# A helical minibinder against the putative mRNA interferase YoeB

The starting design is a helical minibinder of 70 residues, and its target is the putative mRNA interferase YoeB from Longimicrobium. Every structure and binding outcome here is a computational prediction, and none comes from an assay.

Target: MEKKPGRTRSGEDAAESPVIDRALIEKRFRMDLLFWISTEPRTALRILKLVEEVIRTPFHGQGKPEALRHDQRGVWARRITEEHRLTYYFVSRQICFAAARYHYR

Starting design: EEEEEEVKEVKKGVEKLFKKAKGKISPPKIKALKKEFKKTYKEYKKGKISSNELNILYLRIIKKVLKILE

Modelled complex:
């Protein structure tokens, strides 16, 4: 037992946030990410750090997680920059990454 | 077929990133990352992992390269 009391090391993850069985990426997200890899790699790295954090803790963390409203109800966003957002949503126990460029809407 | 084409698009992105990283990452580190990349694609081709799993694993490889280049 290392830092915190618990049964096993794997049990710690289940106690903090919803269990996400897997993550999916949509075509728009792939295109956006490839755009950033070729044009501004630092932004691509920030996007990928946010993706990992979203998988671990979908509703809290960096980039001011926000539940969108109205015609985008059910979609969440994190700020990549002032102009750009990482958007994602849930289907069953899967996180789906939808976009990583421009503002939502 | 369309799924295979989408996988190839992400794969090309990784390959382009490795080319950009040449000379900027130590030879042992880039060799290890290329080995992981090739193994991941082989597992997909053998049907051991899905295209979605392959894409997620590719994202992890991209992140590792970008972090070293940071």
């Amino acid at each position: 037992m290392e830092k915190k009391p618990g049964r096993t090391r794997s049990g710690e993850d289940a106690a903090e946030s919803p269990v996400i069985d897997r993550a999916l990426i949509e075509k728009r997200f792939r295109m956006d990410l490839l755009f950033w890899i070729s044009t501004e790699p630092r932004t691509a790295l920030r996007i990928l750090k946010l993706v990992e954090e979203v998988i671990r803790t979908p509703f809290h963390g960096q980039g001011k997680p926000e539940a969108l409203r109205h015609d985008q109800r059910g979609v969440w966003a994190r700020r990549i920059t002032e102009e750009h957002r990482l958007t994602y949503y849930f289907v069953s126990r899967q996180i789906c990454f939808a976009a990583a460029r421009y503002h939502y809407r | 077929e369309e799924e295979e084409e989408e996988v190839k698009e992400v794969k090309k992105g990784v390959e382009k990133l490795f080319k950009k990283a040449k000379g900027k990452i130590s030879p042992p580190k880039i060799k290890a990352l290329k080995k992981e990349f090739k193994k991941t694609y082989k597992e997909y081709k053998k049907g051991k992992i899905s295209s979605n799993e392959l894409n997620i694993l590719y994202l992890r490889i991209i992140k590792k390269v970008l972090k070293i280049l940071e």

The binder lays helix 3 along a largely nonpolar surface. Near the start of that helix, its N52, N55 and I56 rest on target L24, I25 and A23, respectively. Binder L59, I62 and K63 gather around target L48, with I62 also reaching target I37, and K63 touching target K49 and forming a salt bridge to target E52. Farther along, binder L66 meets target P41, A44 and L45, and the terminal E70 also touches L45. From helix 1, binder E6 and V10 lie against target R30, with E6 pairing with its charge.

Each step makes one or more replacements in the parent, meaning the best design so far.

Step 1. Replacing E with P at position 2 leaves predicted binding essentially unchanged. Neither residue keeps a steady contact with the target, and proline is often tolerated in the first turn of a helix. The parent stays.

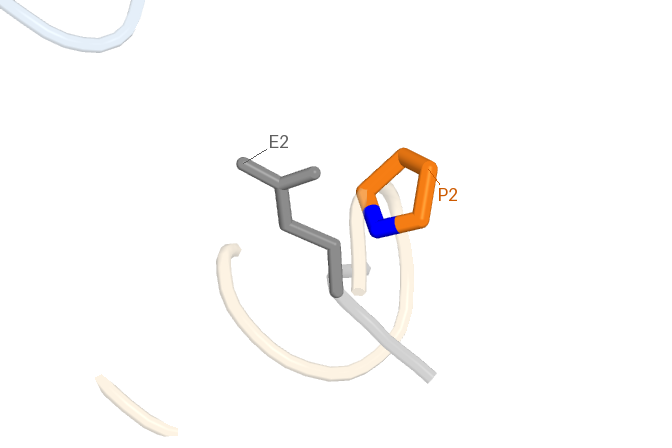
E to P at position 2, with no target residue near enough to draw; close-ups show the old side chain in gray, the new in orange and target residues in blue. Here and below, any dashes link polar atoms that lie close in one sampled model; the text counts only contacts that most of the models share.

Step 2. E to A at position 6, Y to F at position 44 and K to L at position 63 together come out ahead in the prediction. Binder A6 still touches target R30, without the salt bridge, while position 44, in helix 2, stays off the interface. Binder L63 keeps target L48 but gives up K49 and E52. Nonpolar contact may serve here at least as well as the lost charge pairs, though no single replacement can be credited. This design becomes the parent.

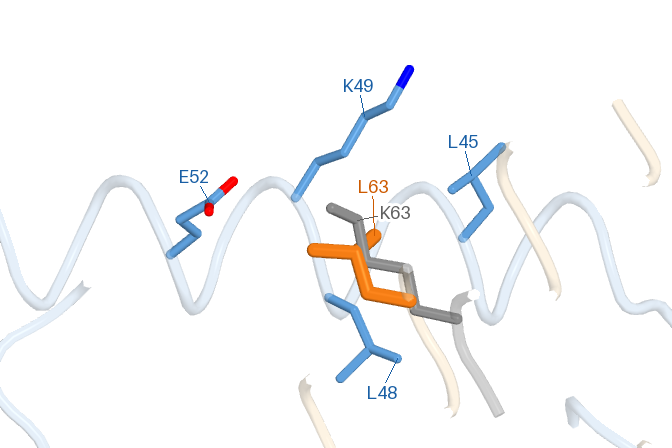
K to L at position 63, with target L45, L48, K49 and E52.

Step 3. With L to I at position 59, the design is far less likely to bind, by the model. Isoleucine keeps target I25 and L48 and adds L33. Elsewhere, binder N52 gains a hydrogen bond to the backbone of target I25, and binder L57 loses target I20. These contacts do not explain so large a drop, although branching close to the backbone may fit poorly here. Leucine is kept.

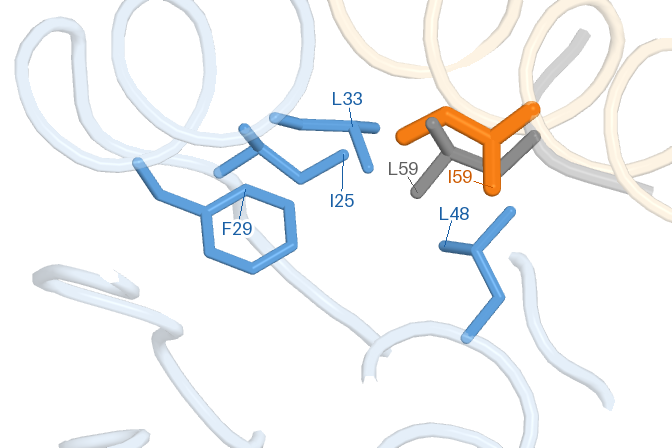
L to I at position 59, among target I25, F29, L33 and L48.

Step 4. N to Q at position 55 improves predicted binding. Both amides rest on target I25, and binder I56 loses a contact with target I20. Glutamine's extra methylene may offer I25 more nonpolar surface. The replacement is carried forward.

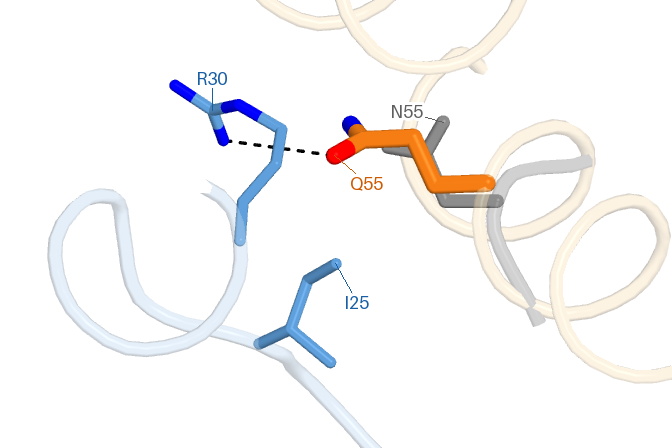
N to Q at position 55, beside target I25 and R30.

Step 5. L to R at position 57, L to K at position 63 and K to E at position 67 come out about level in the prediction. Position 57 has no steady contact before or after. Binder K63 regains target K49 and the salt bridge to target E52, while position 67 trades its own bridge to E52 for contact with target L45. Binder L17 and K20 both lose target I37. Gains and losses may cancel, and the parent stays.

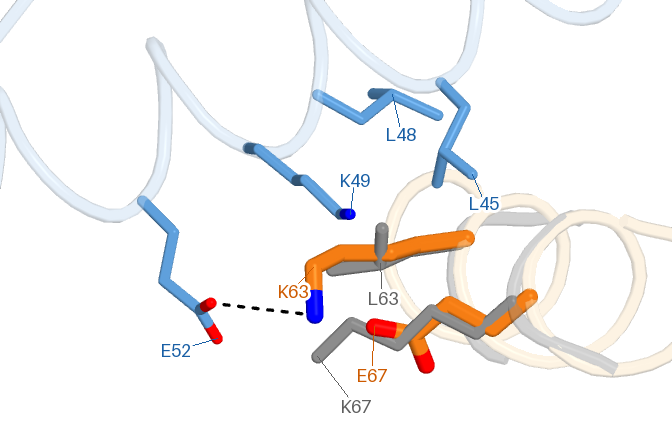
L to K at position 63 and K to E at position 67, with target L45, L48, K49 and E52.

Step 6. E to W at position 9, N to L at position 52 and L to F at position 59 greatly reduce predicted binding. The variant has no reliable placement on the target. In the parent, E9 pairs with target R30, N52 hydrogen-bonds to the backbone of target A23, and L59 sits among target I25, L33 and L48. Lost polar bonds or crowding by the new rings could be responsible. None of the replacements is kept.

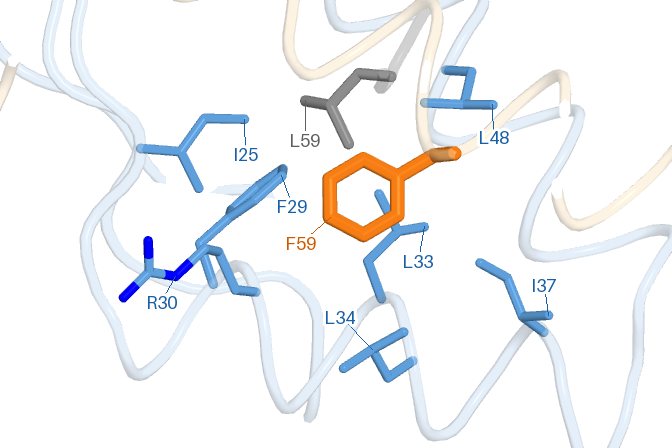
L to F at position 59, with target residues including I25, F29, L33 and L48.

Step 7. I to R at position 56 falls far behind in the prediction. Isoleucine's packing against target A23 gives way to a hydrogen bond from arginine to that residue's backbone, and binder N52 loses its own bond there. The new bond seems merely to displace an existing one, at the cost of nonpolar contact. Isoleucine remains.

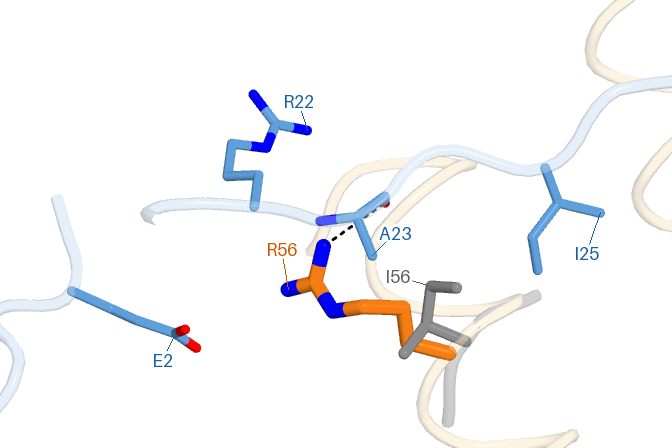
I to R at position 56, with target E2, R22, A23 and I25.

Step 8. After F to Y at position 44, predicted binding is about the same. Neither ring has a steady contact with the target. This reversal suggests that the gain in step 2 comes from position 6, position 63 or both. The parent keeps F44.

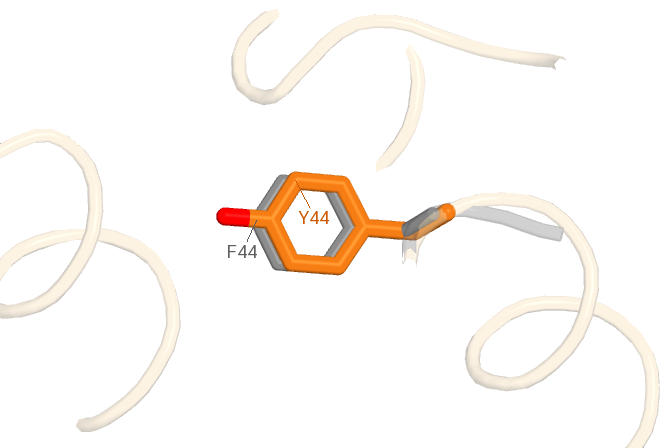
F to Y at position 44, with no target residue close enough to show.

Step 9. A to D at position 6, I to Q at position 56 and I to L at position 62 make the design far less likely to bind, by the model. Its position on the target becomes uncertain. The parent's A6 touches target R30, its I56 touches target A23, and its I62 spans target I37 and L48. Added polarity or altered shape could disturb this packing, but the effects cannot be separated. The parent stands.

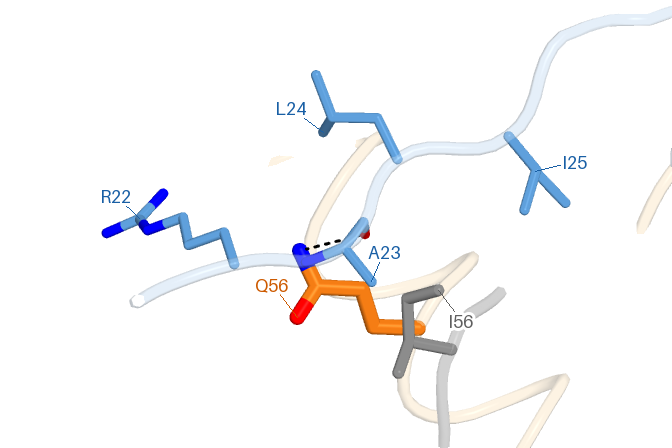
I to Q at position 56, beside target R22, A23, L24 and I25.

Step 10. L to V at position 66 sharply reduces predicted binding. Leucine lies against target A44 and L45, whereas the valine variant finds no dependable pose. Valine is shorter and less favorable in a helix, so it may fail to reach this patch or may loosen the end of helix 3. Leucine stays.

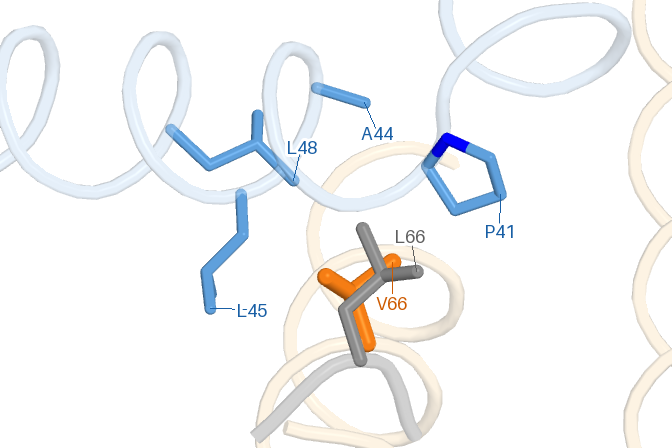
L to V at position 66, with target P41, A44, L45 and L48.

Step 11. Combining L to F at position 17, L to G at position 59 and L to V at position 66 puts the design far behind in the prediction. No trustworthy complex emerges. The parent's L17 meets target I37, and its L59 and L66 supply nonpolar packing along helix 3. Glycine removes a side chain and tends to destabilize helices, but V66 alone already brings a large drop, so little can be inferred about the other replacements. All are discarded.

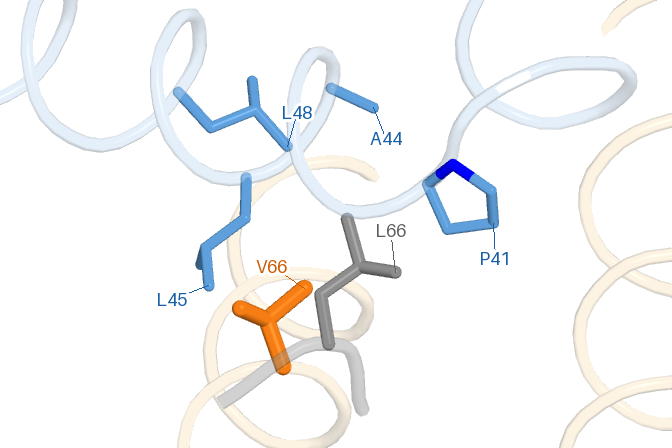
L to V at position 66, with the variant laid onto the parent's pose beside target P41, A44, L45 and L48.

Step 12. With Q to L at position 55, the design is more likely to bind, by the model. The partner is still target I25. The progression from asparagine through glutamine to leucine suggests that this hydrocarbon side chain favors a neighbor with more nonpolar surface. The L55 design becomes the parent.

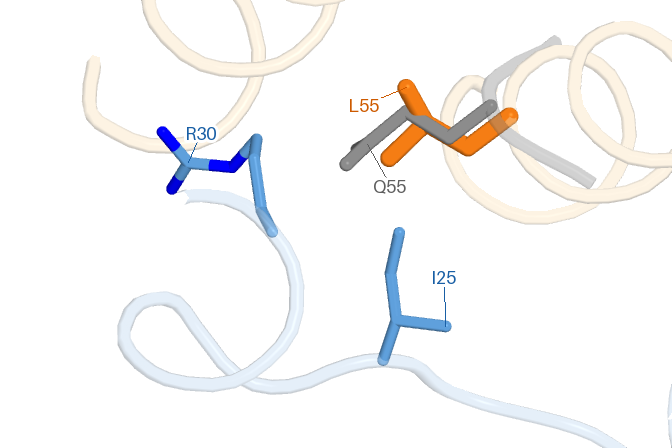
Q to L at position 55, beside target I25 and R30.

Step 13. I to L at position 56 makes little difference to predicted binding. Leucine keeps the contact with target A23, while binder L59 gains target I25 and binder K20 loses its hydrogen bond to the backbone of target I37. Read alongside step 7, this suggests that nonpolar character matters more here than exact branching. The parent retains I56.

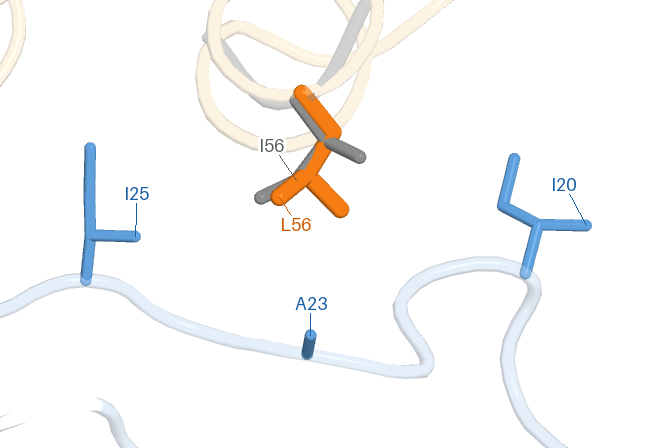
I to L at position 56, with target I20, A23 and I25.

Step 14. I to Q at position 62 comes out far behind in the prediction. Isoleucine lies against target I37 and L48, and with glutamine the binder cannot be placed with confidence. An amide between these nonpolar residues would probably shed water without finding new hydrogen bonds. Isoleucine is kept.

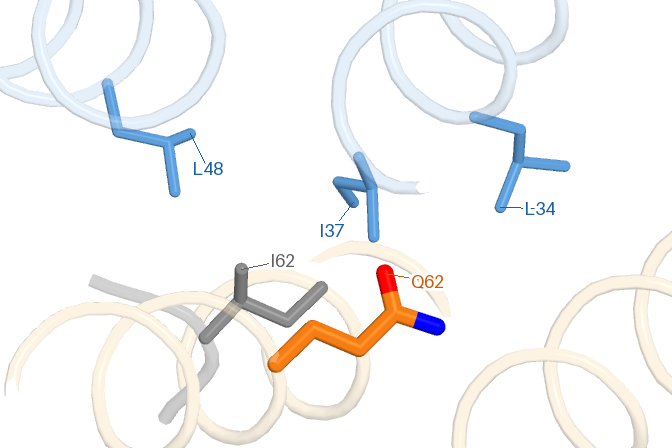
I to Q at position 62, among target L34, I37 and L48.

Step 15. E to P at position 2, now made in the current parent, again leaves predicted binding about the same. This time it removes a salt bridge to target R30, so that bridge appears dispensable. Binder L59 also gains target I25, and binder K20 loses its bond to the backbone of target I37. The parent keeps its glutamate.

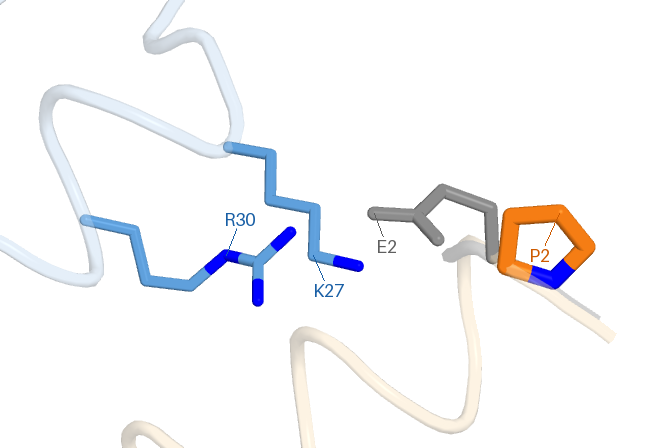
E to P at position 2, with target K27 and R30.

Step 16. E to I at position 9, K to V at position 20 and E to M at position 70 reduce predicted binding. Position 9 loses its salt bridge and only grazes target R30, M31 and L34. Binder V20 cannot make lysine's hydrogen bonds to the backbone of target I37 and S38. Binder M70 keeps target L45 and adds P41 and R42, but lacks the bridge to target K49. The added packing apparently does not repay the combined polar losses, and the parent stays.

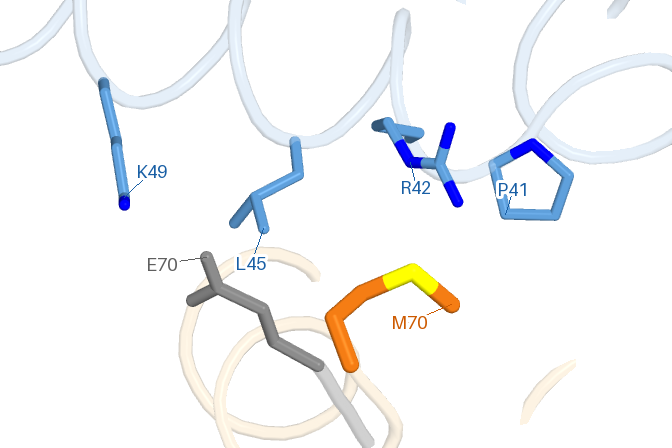
E to M at position 70, with target P41, R42, L45 and K49.

Step 17. With K to I at position 16, K to M at position 20 and L to Q at position 55, the design is about as likely to bind as the parent, by the model. Binder I16 makes a new contact with target I37, M20 exchanges the backbone hydrogen bonds for contact with target P41, and Q55 stays on target I25. Binder E9 adds a salt bridge to target K27 and touches target M31, while binder L59 gains target I25. These gains may offset the return to glutamine, the less favored residue in step 12. Nothing is carried forward.

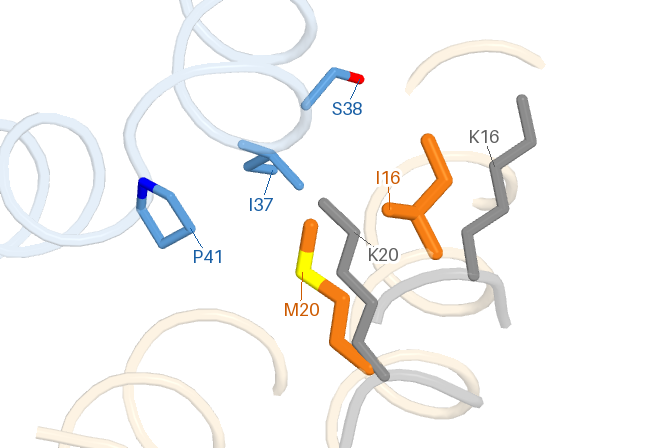
K to M at position 20 and K to I at position 16, with target I37, S38 and P41.

Step 18. L to T at position 59 greatly reduces predicted binding. Leucine rests on target L48, and the threonine variant has no reliable pose. Threonine is smaller and more polar, and like the isoleucine of step 3 it branches near the backbone, so leucine's shape seems to matter. The parent stands.

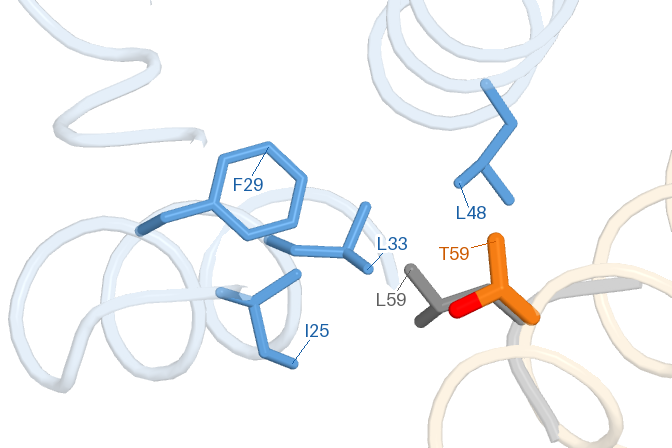
L to T at position 59, with the variant laid onto the parent's pose among target I25, F29, L33 and L48.

Step 19. E to F at position 9 leaves the design far behind in the prediction. The ring touches target L34, but the salt bridge to target R30 is gone. On helix 3, binder L55 loses target I25 while I56 and L59 gain it. Both the missing charge pair and this shift in packing may contribute. Glutamate stays.

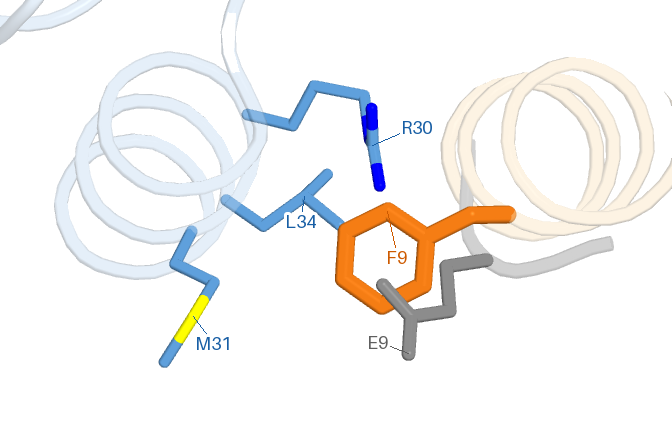
E to F at position 9, beside target R30, M31 and L34.

The best design overall is the one from step 12, which comes out far ahead of the start in the prediction and has a confidently modelled interface. It carries E to A at position 6, Y to F at position 44, N to L at position 55 and K to L at position 63.

Final design: EEEEEAVKEVKKGVEKLFKKAKGKISPPKIKALKKEFKKTYKEFKKGKISSNELLILYLRIILKVLKILE

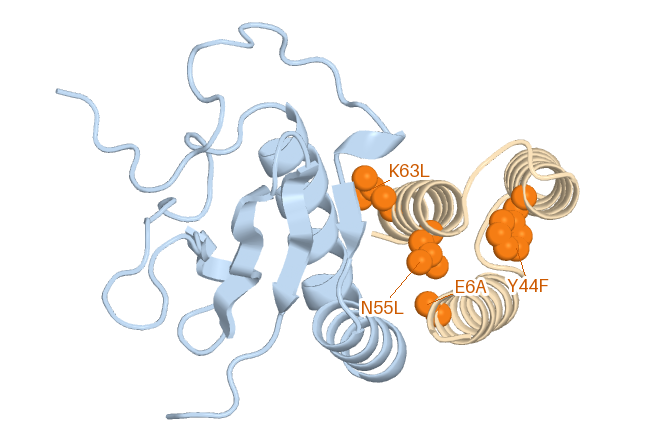
The final complex, with the target in pale blue, the binder in pale orange and the side chains that differ from the start as orange spheres.

For this target, the predictions favor a closely fitted nonpolar face on helix 3. Its most sensitive residues include binder L59 against target L48, I62 against target I37 and L48, and L66 against target A44 and L45. Leucine is the best of the residues tried at position 55, facing target I25, and either isoleucine or leucine suits position 56, facing target A23. Binder A6 and L63 are favored as part of a group, with their separate contributions unresolved.

Around that face, the predictions favor glutamate at position 9, paired with target R30. The hydrogen bond from binder N52 to the backbone of target A23 may also help, although it is never tested alone. Binder positions 2 and 44 tolerate the replacements tried.

The predictions argue against isoleucine or threonine at binder position 59, valine at 66, glutamine at 62, arginine at 56 and phenylalanine at 9. They favor keeping the middle of the interface nonpolar and preserving its side-chain shapes, since even an exchange between similar nonpolar residues can cost much of the predicted binding.